# Designing a minibinder for the UPF0235 protein BHK69_03685

The target was the UPF0235 protein BHK69_03685 from Alphaproteobacteria.

Target sequence: MPAWRESPDGLLLSVRLTPRGGRDGLDGVETLADGREVLKVRVRASPSDGEANAALVALLAKLLGLPRSRVTLVAGASARSKTVLLEGDSATLLARLAAFLAAG

Starting binder: QEDEEEEEERRRRRRRNFRTAFRIVLLLLKRALKNPGGKARLYSLIKEVLSAKGKSARSGDASRNARRFFYAVLREFRKHGDDELVRVAESYLQ

Predicted structure:
Amino acid sequence: MPAWRESPDGLLLSVRLTPRGGRDGLDGVETLADGREVLKVRVRASPSDGEANAALVALLAKLLGLPRSRVTLVAGASARSKTVLLEGDSATLLARLAAFLAAG
Amino acid sequence: QEDEEEEEERRRRRRRNFRTAFRIVLLLLKRALKNPGGKARLYSLIKEVLSAKGKSARSGDASRNARRFFYAVLREFRKHGDDELVRVAESYLQ
């Protein structure tokens, strides 16, 4: 099961969030024990759920060129494994994600 | 020893990121080859990707990663026999 899924509204991302990561960034895809894939994300924010969730939303909005209102945490507010909806054209969002990952 | 472990983890992370980016582009390429108008959209995405890279790819490592990524993309375009897409991608690697 891939870390991203297309939906009528855009792109759903399965994310594993690590707060206090030194720098905000994407750490690539990891396969969990059950075969599910997650996109690993690091944020500098403190470990409080509210700050970490806000930092995740802000980071994804910035990287994908979306207003914050188009990035929604739809599951996992209190968990490290989260689901995020990115509203927009899914092919464009995937291309932007690929560009960021390829740059390093 | 600590520095070596951190550097090795950074290399592993870059490899994972490259593989993920490549899987995404392969998905987009396969989609473009099956759908009317798909090639034109892929052209636009390649141009956007190359333009965004120019803004932030200032270090030597980022440049090498981007180059390897686009060589892998070129190889996939060639397998599918689309010379125009290959030529466009090659022009941006100059």

All structures and outcomes here are computed predictions, with no experimental check.

## Around the target's C-terminal end

The first step, F18L in the binder's helix 1, improved the modelled interface. Phe18 had made no steady contact, whereas leucine rested against the target's Ala102. The binder's Arg14 also gained a hydrogen bond to the backbone of target Gly104. This design became the template, the base for further substitutions.

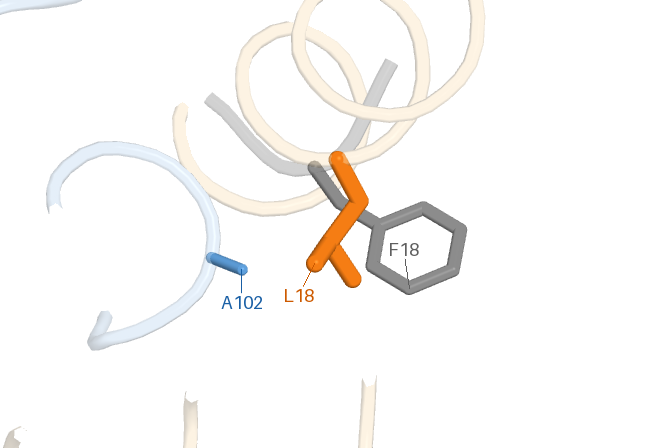
F18L beside target Ala102, with the old side chain gray, the new one orange and the target blue. Dashes in these pictures mark polar contacts in a single prediction; the text goes by what most predictions agree on, which may be fewer bonds.

With N17M, the modelled interface deteriorated. Methionine kept Asn17's contact with target Leu101 and also reached Asp27 and Gly104, but the binder's Arg14 and Asn65 lost their hydrogen bonds to the target's backbone. The longer side chain may have unsettled its neighbors.

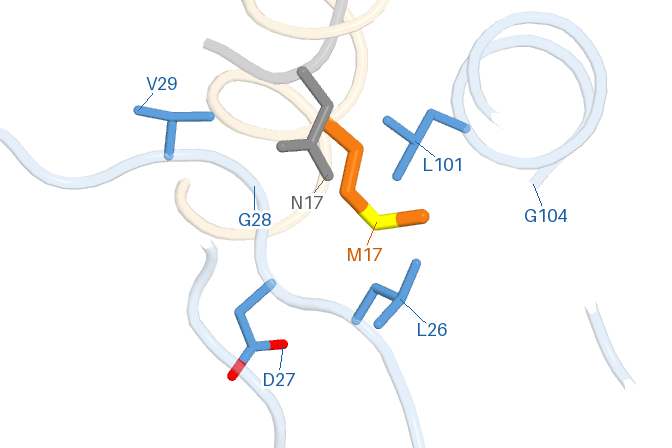
N17M with target Leu26 to Val29, Leu101 and Gly104.

A62L, A66L and F69T, all in helix 3, together made binding less likely by the model. The original residues had touched the target's Ala103, Ala99 and Ala102, respectively, and none of their replacements held a steady contact.

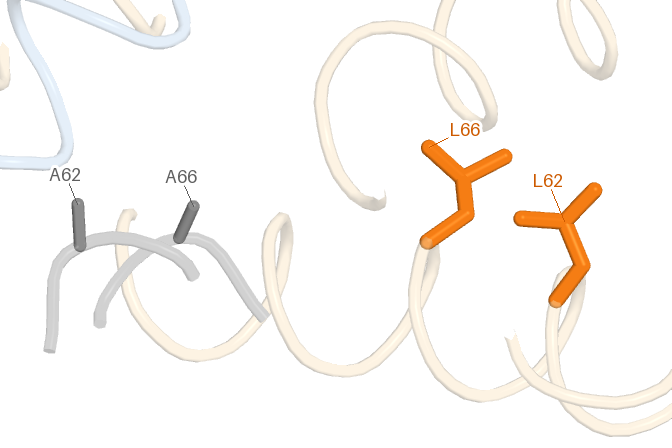
A66L and A62L, with the old binder laid onto the new pose and no target residue close enough to draw.

Also in helix 3, N65Y with F69L caused a large deterioration in the modelled interface. Asn65's hydrogen bond to the backbone of target Ala103 vanished, as did Phe69's contact with target Ala102. The binder shifted, and neither new residue took hold.

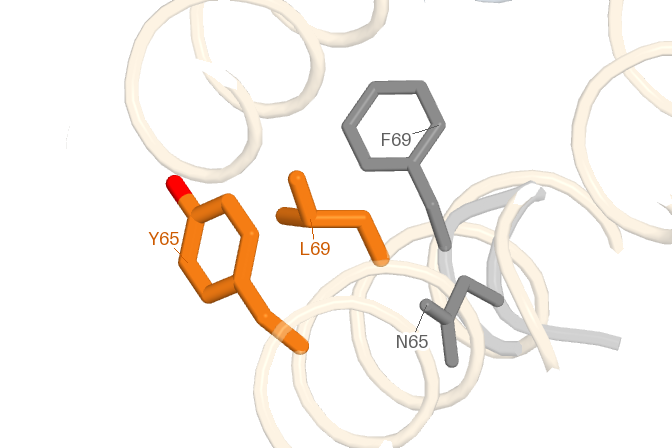
N65Y and F69L, with the old binder laid onto the new pose and no target residue close enough to draw.

R14P left the binder less likely to bind, by the model. Arg14 had hydrogen-bonded to target Gly104, while proline made no lasting contact. Proline also lacks the backbone NH that a helix relies on, so it may have strained helix 1.

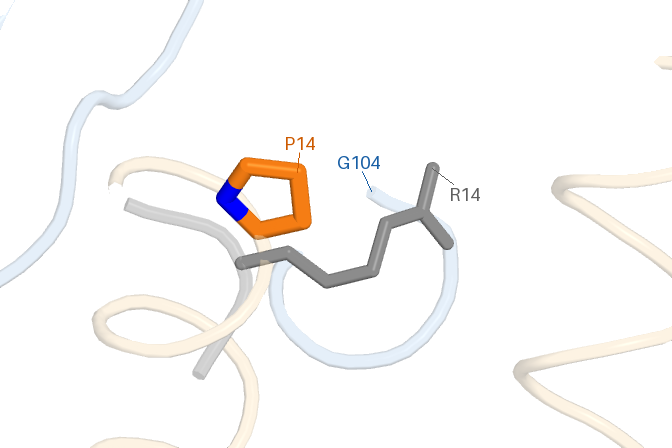
R14P beside target Gly104.

## The target's strands and neighboring helix

The next step combined T20V and S56N, and the modelled interface improved. Valine lost threonine's contact with target Trp4 but kept Val29 and Leu101, greasy partners that plausibly suit a methyl better than a hydroxyl. Asn56 reached target Lys62, which serine had not. New hydrogen bonds ran from the binder's Arg14, Arg16 and Asn17 to the target's backbone. Neither substitution can take sole credit, and both entered the template.

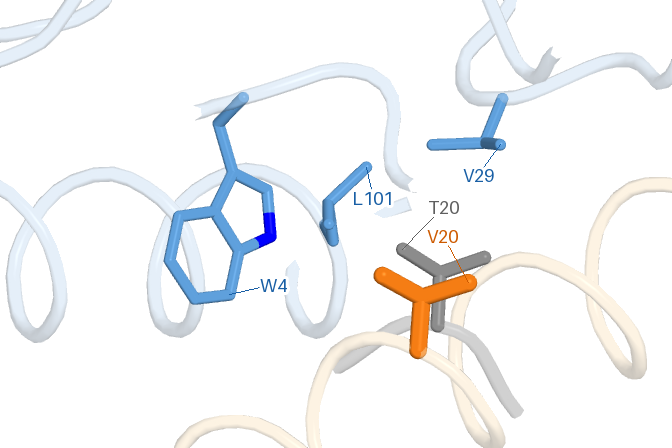
T20V with target Trp4, Val29 and Leu101.

N17R, V49I and A62F together made binding far less likely by the model. Asn17 had hydrogen-bonded to the backbone of target Asp27 and Val29, and arginine bonded to that of Leu101 instead. In helix 2, Ile49 traded target Arg96 for Ala99, while Phe62 only grazed target Ala103, where alanine had sat snugly. Any of these could have contributed.

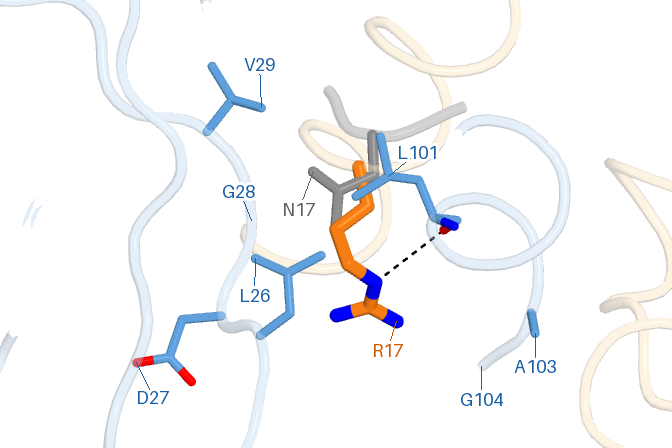
N17R with target Leu26 to Val29, Leu101, Ala103 and Gly104.

Pairing V49I with S51A also made the modelled interface deteriorate sharply. Ile49 left the target's Ala95 and Arg96 for Ala99, and the binder's Ala62 and Ala66 came away from target Ala103. Position 51 had no steady contact before or after, so its role was unclear.

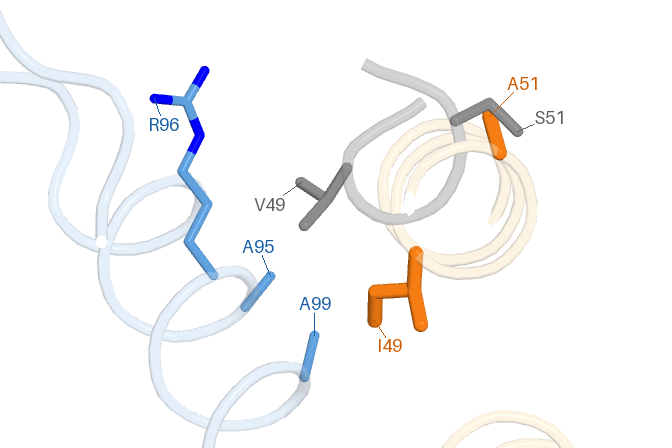
V49I and S51A with target Ala95, Arg96 and Ala99.

After R13I, L28R and F69A, predicted binding was much less likely. Ile13 kept arginine's contact with target Asp27. Arg28 formed a salt bridge with target Glu6 but gave up leucine's contacts with Leu94 and Ala95, and Ala69 lost target Ala102. The binder moved, and the added charge pair apparently could not offset the lost nonpolar packing.

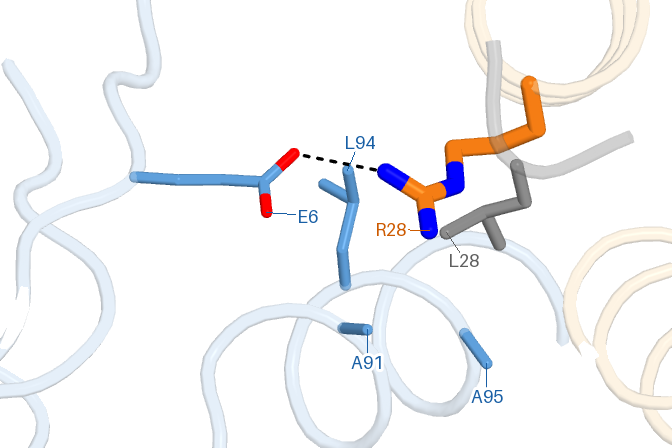
L28R with target Glu6, Ala91, Leu94 and Ala95.

V49I alone made the modelled interface deteriorate. Isoleucine again exchanged the target's Ala95 and Arg96 for Ala99, while the binder's Arg14 and Asn65 lost hydrogen bonds to the target's backbone. In this template, the extra carbon seemed awkward to accommodate.

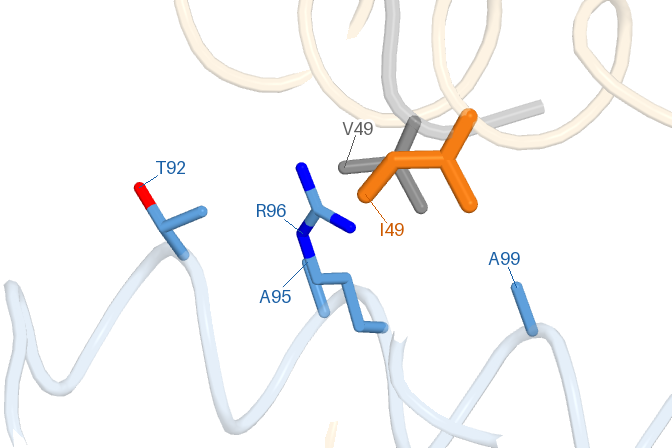
V49I with target Thr92, Ala95, Arg96 and Ala99.

## The target's alanine-rich face

When R14L, V49I and K53A came together, the modelled interface improved. The binder settled into a different pose, with Ile49 against the target's Ala95 and Ala98. Leu14 gave up arginine's hydrogen bond to target Ala102 and only brushed that region, while Ala53 lightly touched Ala102, where lysine had made no steady contact.

Along helix 2, the binder's Arg41 gained a salt bridge with target Asp89, Ala52 met target Ala99, and Asn56 hydrogen-bonded to the backbone of target Ala102. Since isoleucine alone had been unfavorable, its fit probably depended on the accompanying changes. All three joined the template.

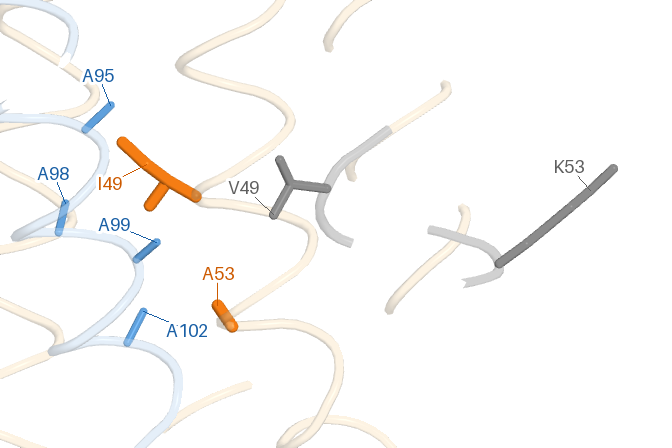
V49I and K53A with target Ala95, Ala98, Ala99 and Ala102, the old binder laid onto the new pose.

L27M with A52V lowered the predicted likelihood of binding. Met27 abandoned leucine's partner, target Trp4, for Leu94. Val52 spread from target Ala99 onto Ala102 and Ala103. Losing the aromatic contact or crowding helix 2 could each explain the result.

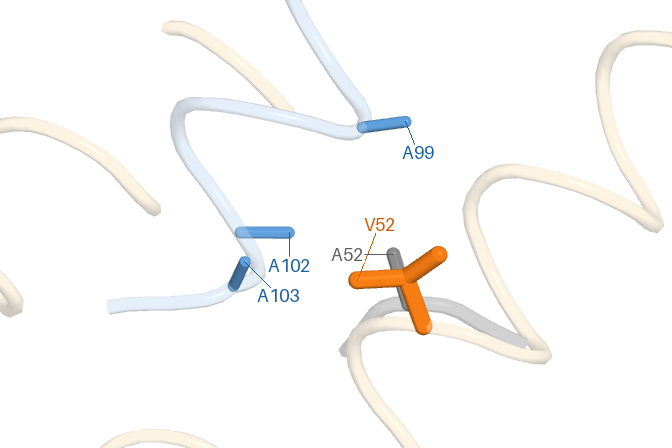
A52V with target Ala99, Ala102 and Ala103.

Reversing the first substitution with L18F left the modelled interface about the same. Phenylalanine now reached target Ala102 just as leucine did, suggesting that leucine's earlier advantage depended on its surroundings. The template kept Leu18.

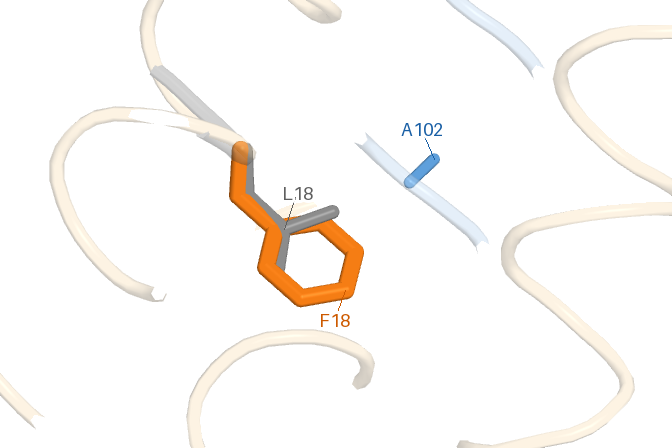
L18F beside target Ala102.

A21S made little difference to predicted binding. Serine retained alanine's contact with target Ala98 and added hydrogen bonds to the backbone of Ala98 and Ala102. Those may only have repaid the cost of taking a hydroxyl out of water, and Ala21 stayed.

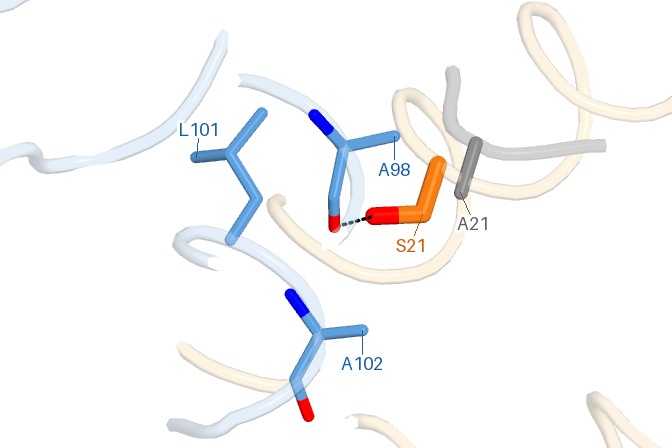
A21S with target Ala98, Leu101 and Ala102.

The modelled interface deteriorated greatly with A52L. Leucine touched target Arg96 as well as Ala99, but the binder's Ile49 lost target Ala98, and Asn56 lost its hydrogen bond to target Ala102. As with valine, a larger residue here may have kept helix 2 from seating properly.

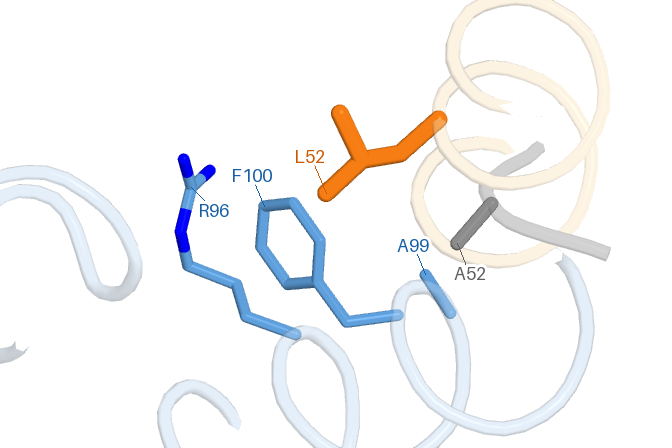
A52L with target Arg96, Ala99 and Phe100, the old binder laid onto the new pose.

## Along binder helices 1 and 2

By the model, N17H, R41Q and A53E together made binding far less likely. His17 kept target Leu101 and added a hydrogen bond to the backbone of Leu26. However, Gln41 could not replace arginine's salt bridge with target Asp89, and Glu53 lost alanine's light touch on target Ala102. The binder's Leu45 and Ile49 also shed contacts, suggesting that helix 2 had loosened.

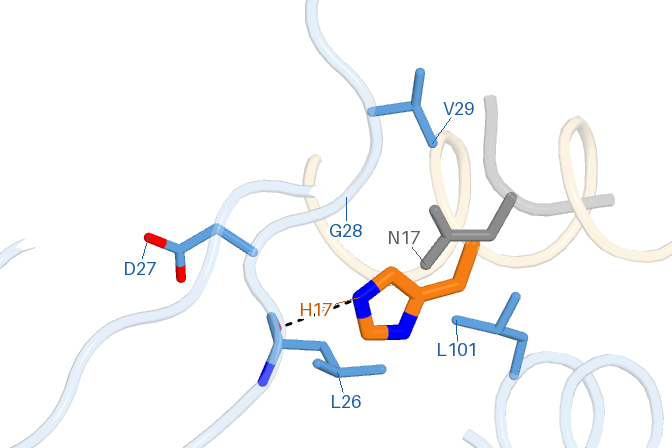
N17H with target Leu26 to Val29 and Leu101.

I24L produced a large deterioration in the modelled interface. Leucine kept the target's Trp4 and Ala98 but swapped Leu94 for Leu97. The binder shifted, losing Arg41's salt bridge and contacts made by Ile49 and Ala52. The two side chains are isomers, so the position of the branch probably mattered.

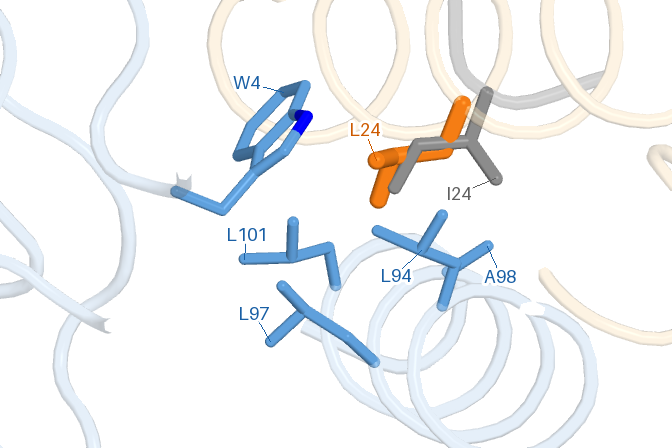
I24L with target Trp4, Leu94, Leu97, Ala98 and Leu101.

## What this target wants from a binder

The best design carried R14L, F18L, T20V, V49I, K53A and S56N. Its interface was confidently predicted, and by the model it was far more likely to bind than the starting binder.

Final binder: QEDEEEEEERRRRLRRNLRVAFRIVLLLLKRALKNPGGKARLYSLIKEILSAAGKNARSGDASRNARRFFYAVLREFRKHGDDELVRVAESYLQ

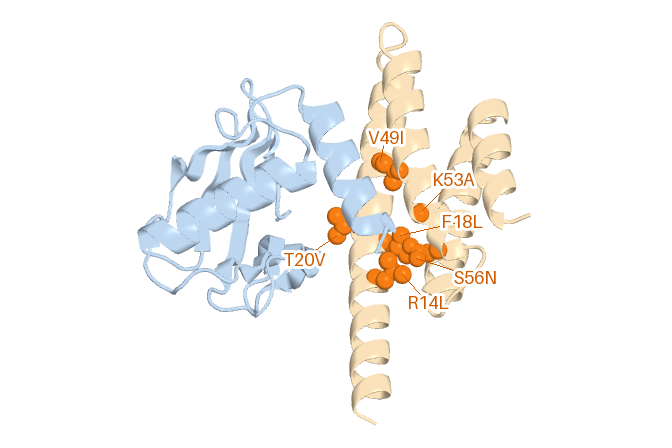
The final complex, with the target pale blue, the binder pale orange and the changed side chains as orange spheres.

The predictions favored a closely fitted nonpolar core. On binder helix 1, that meant isoleucine at 24 against target Trp4, Leu94 and Ala98, valine at 20 against target Val29 and Leu101, and leucines at 27 and 28. Position 18 accepted leucine or phenylalanine, position 21 alanine or serine, and no replacement tried bettered Asn17.

On helix 2, the favored design laid Leu45 and Ile49 along the target's alanine-rich helix, with small alanines at 52 and 53. Ile49 was favored only alongside Leu14 and Ala53. Polar contacts lined the rim: binder Arg23, Arg31 and Arg41 paired with target Glu37, Glu6 and Asp89, respectively, and Asn56 bonded to the backbone of target Ala102 and Ala103.

The predictions argued against proline at 14, bulk at 52 and leucine at 24. Less certainly, because those substitutions came in groups, they also disfavored charge at 28, removing Arg41 and replacing Phe69. An extra contact at one position was seldom favored when the binder lost its hold elsewhere.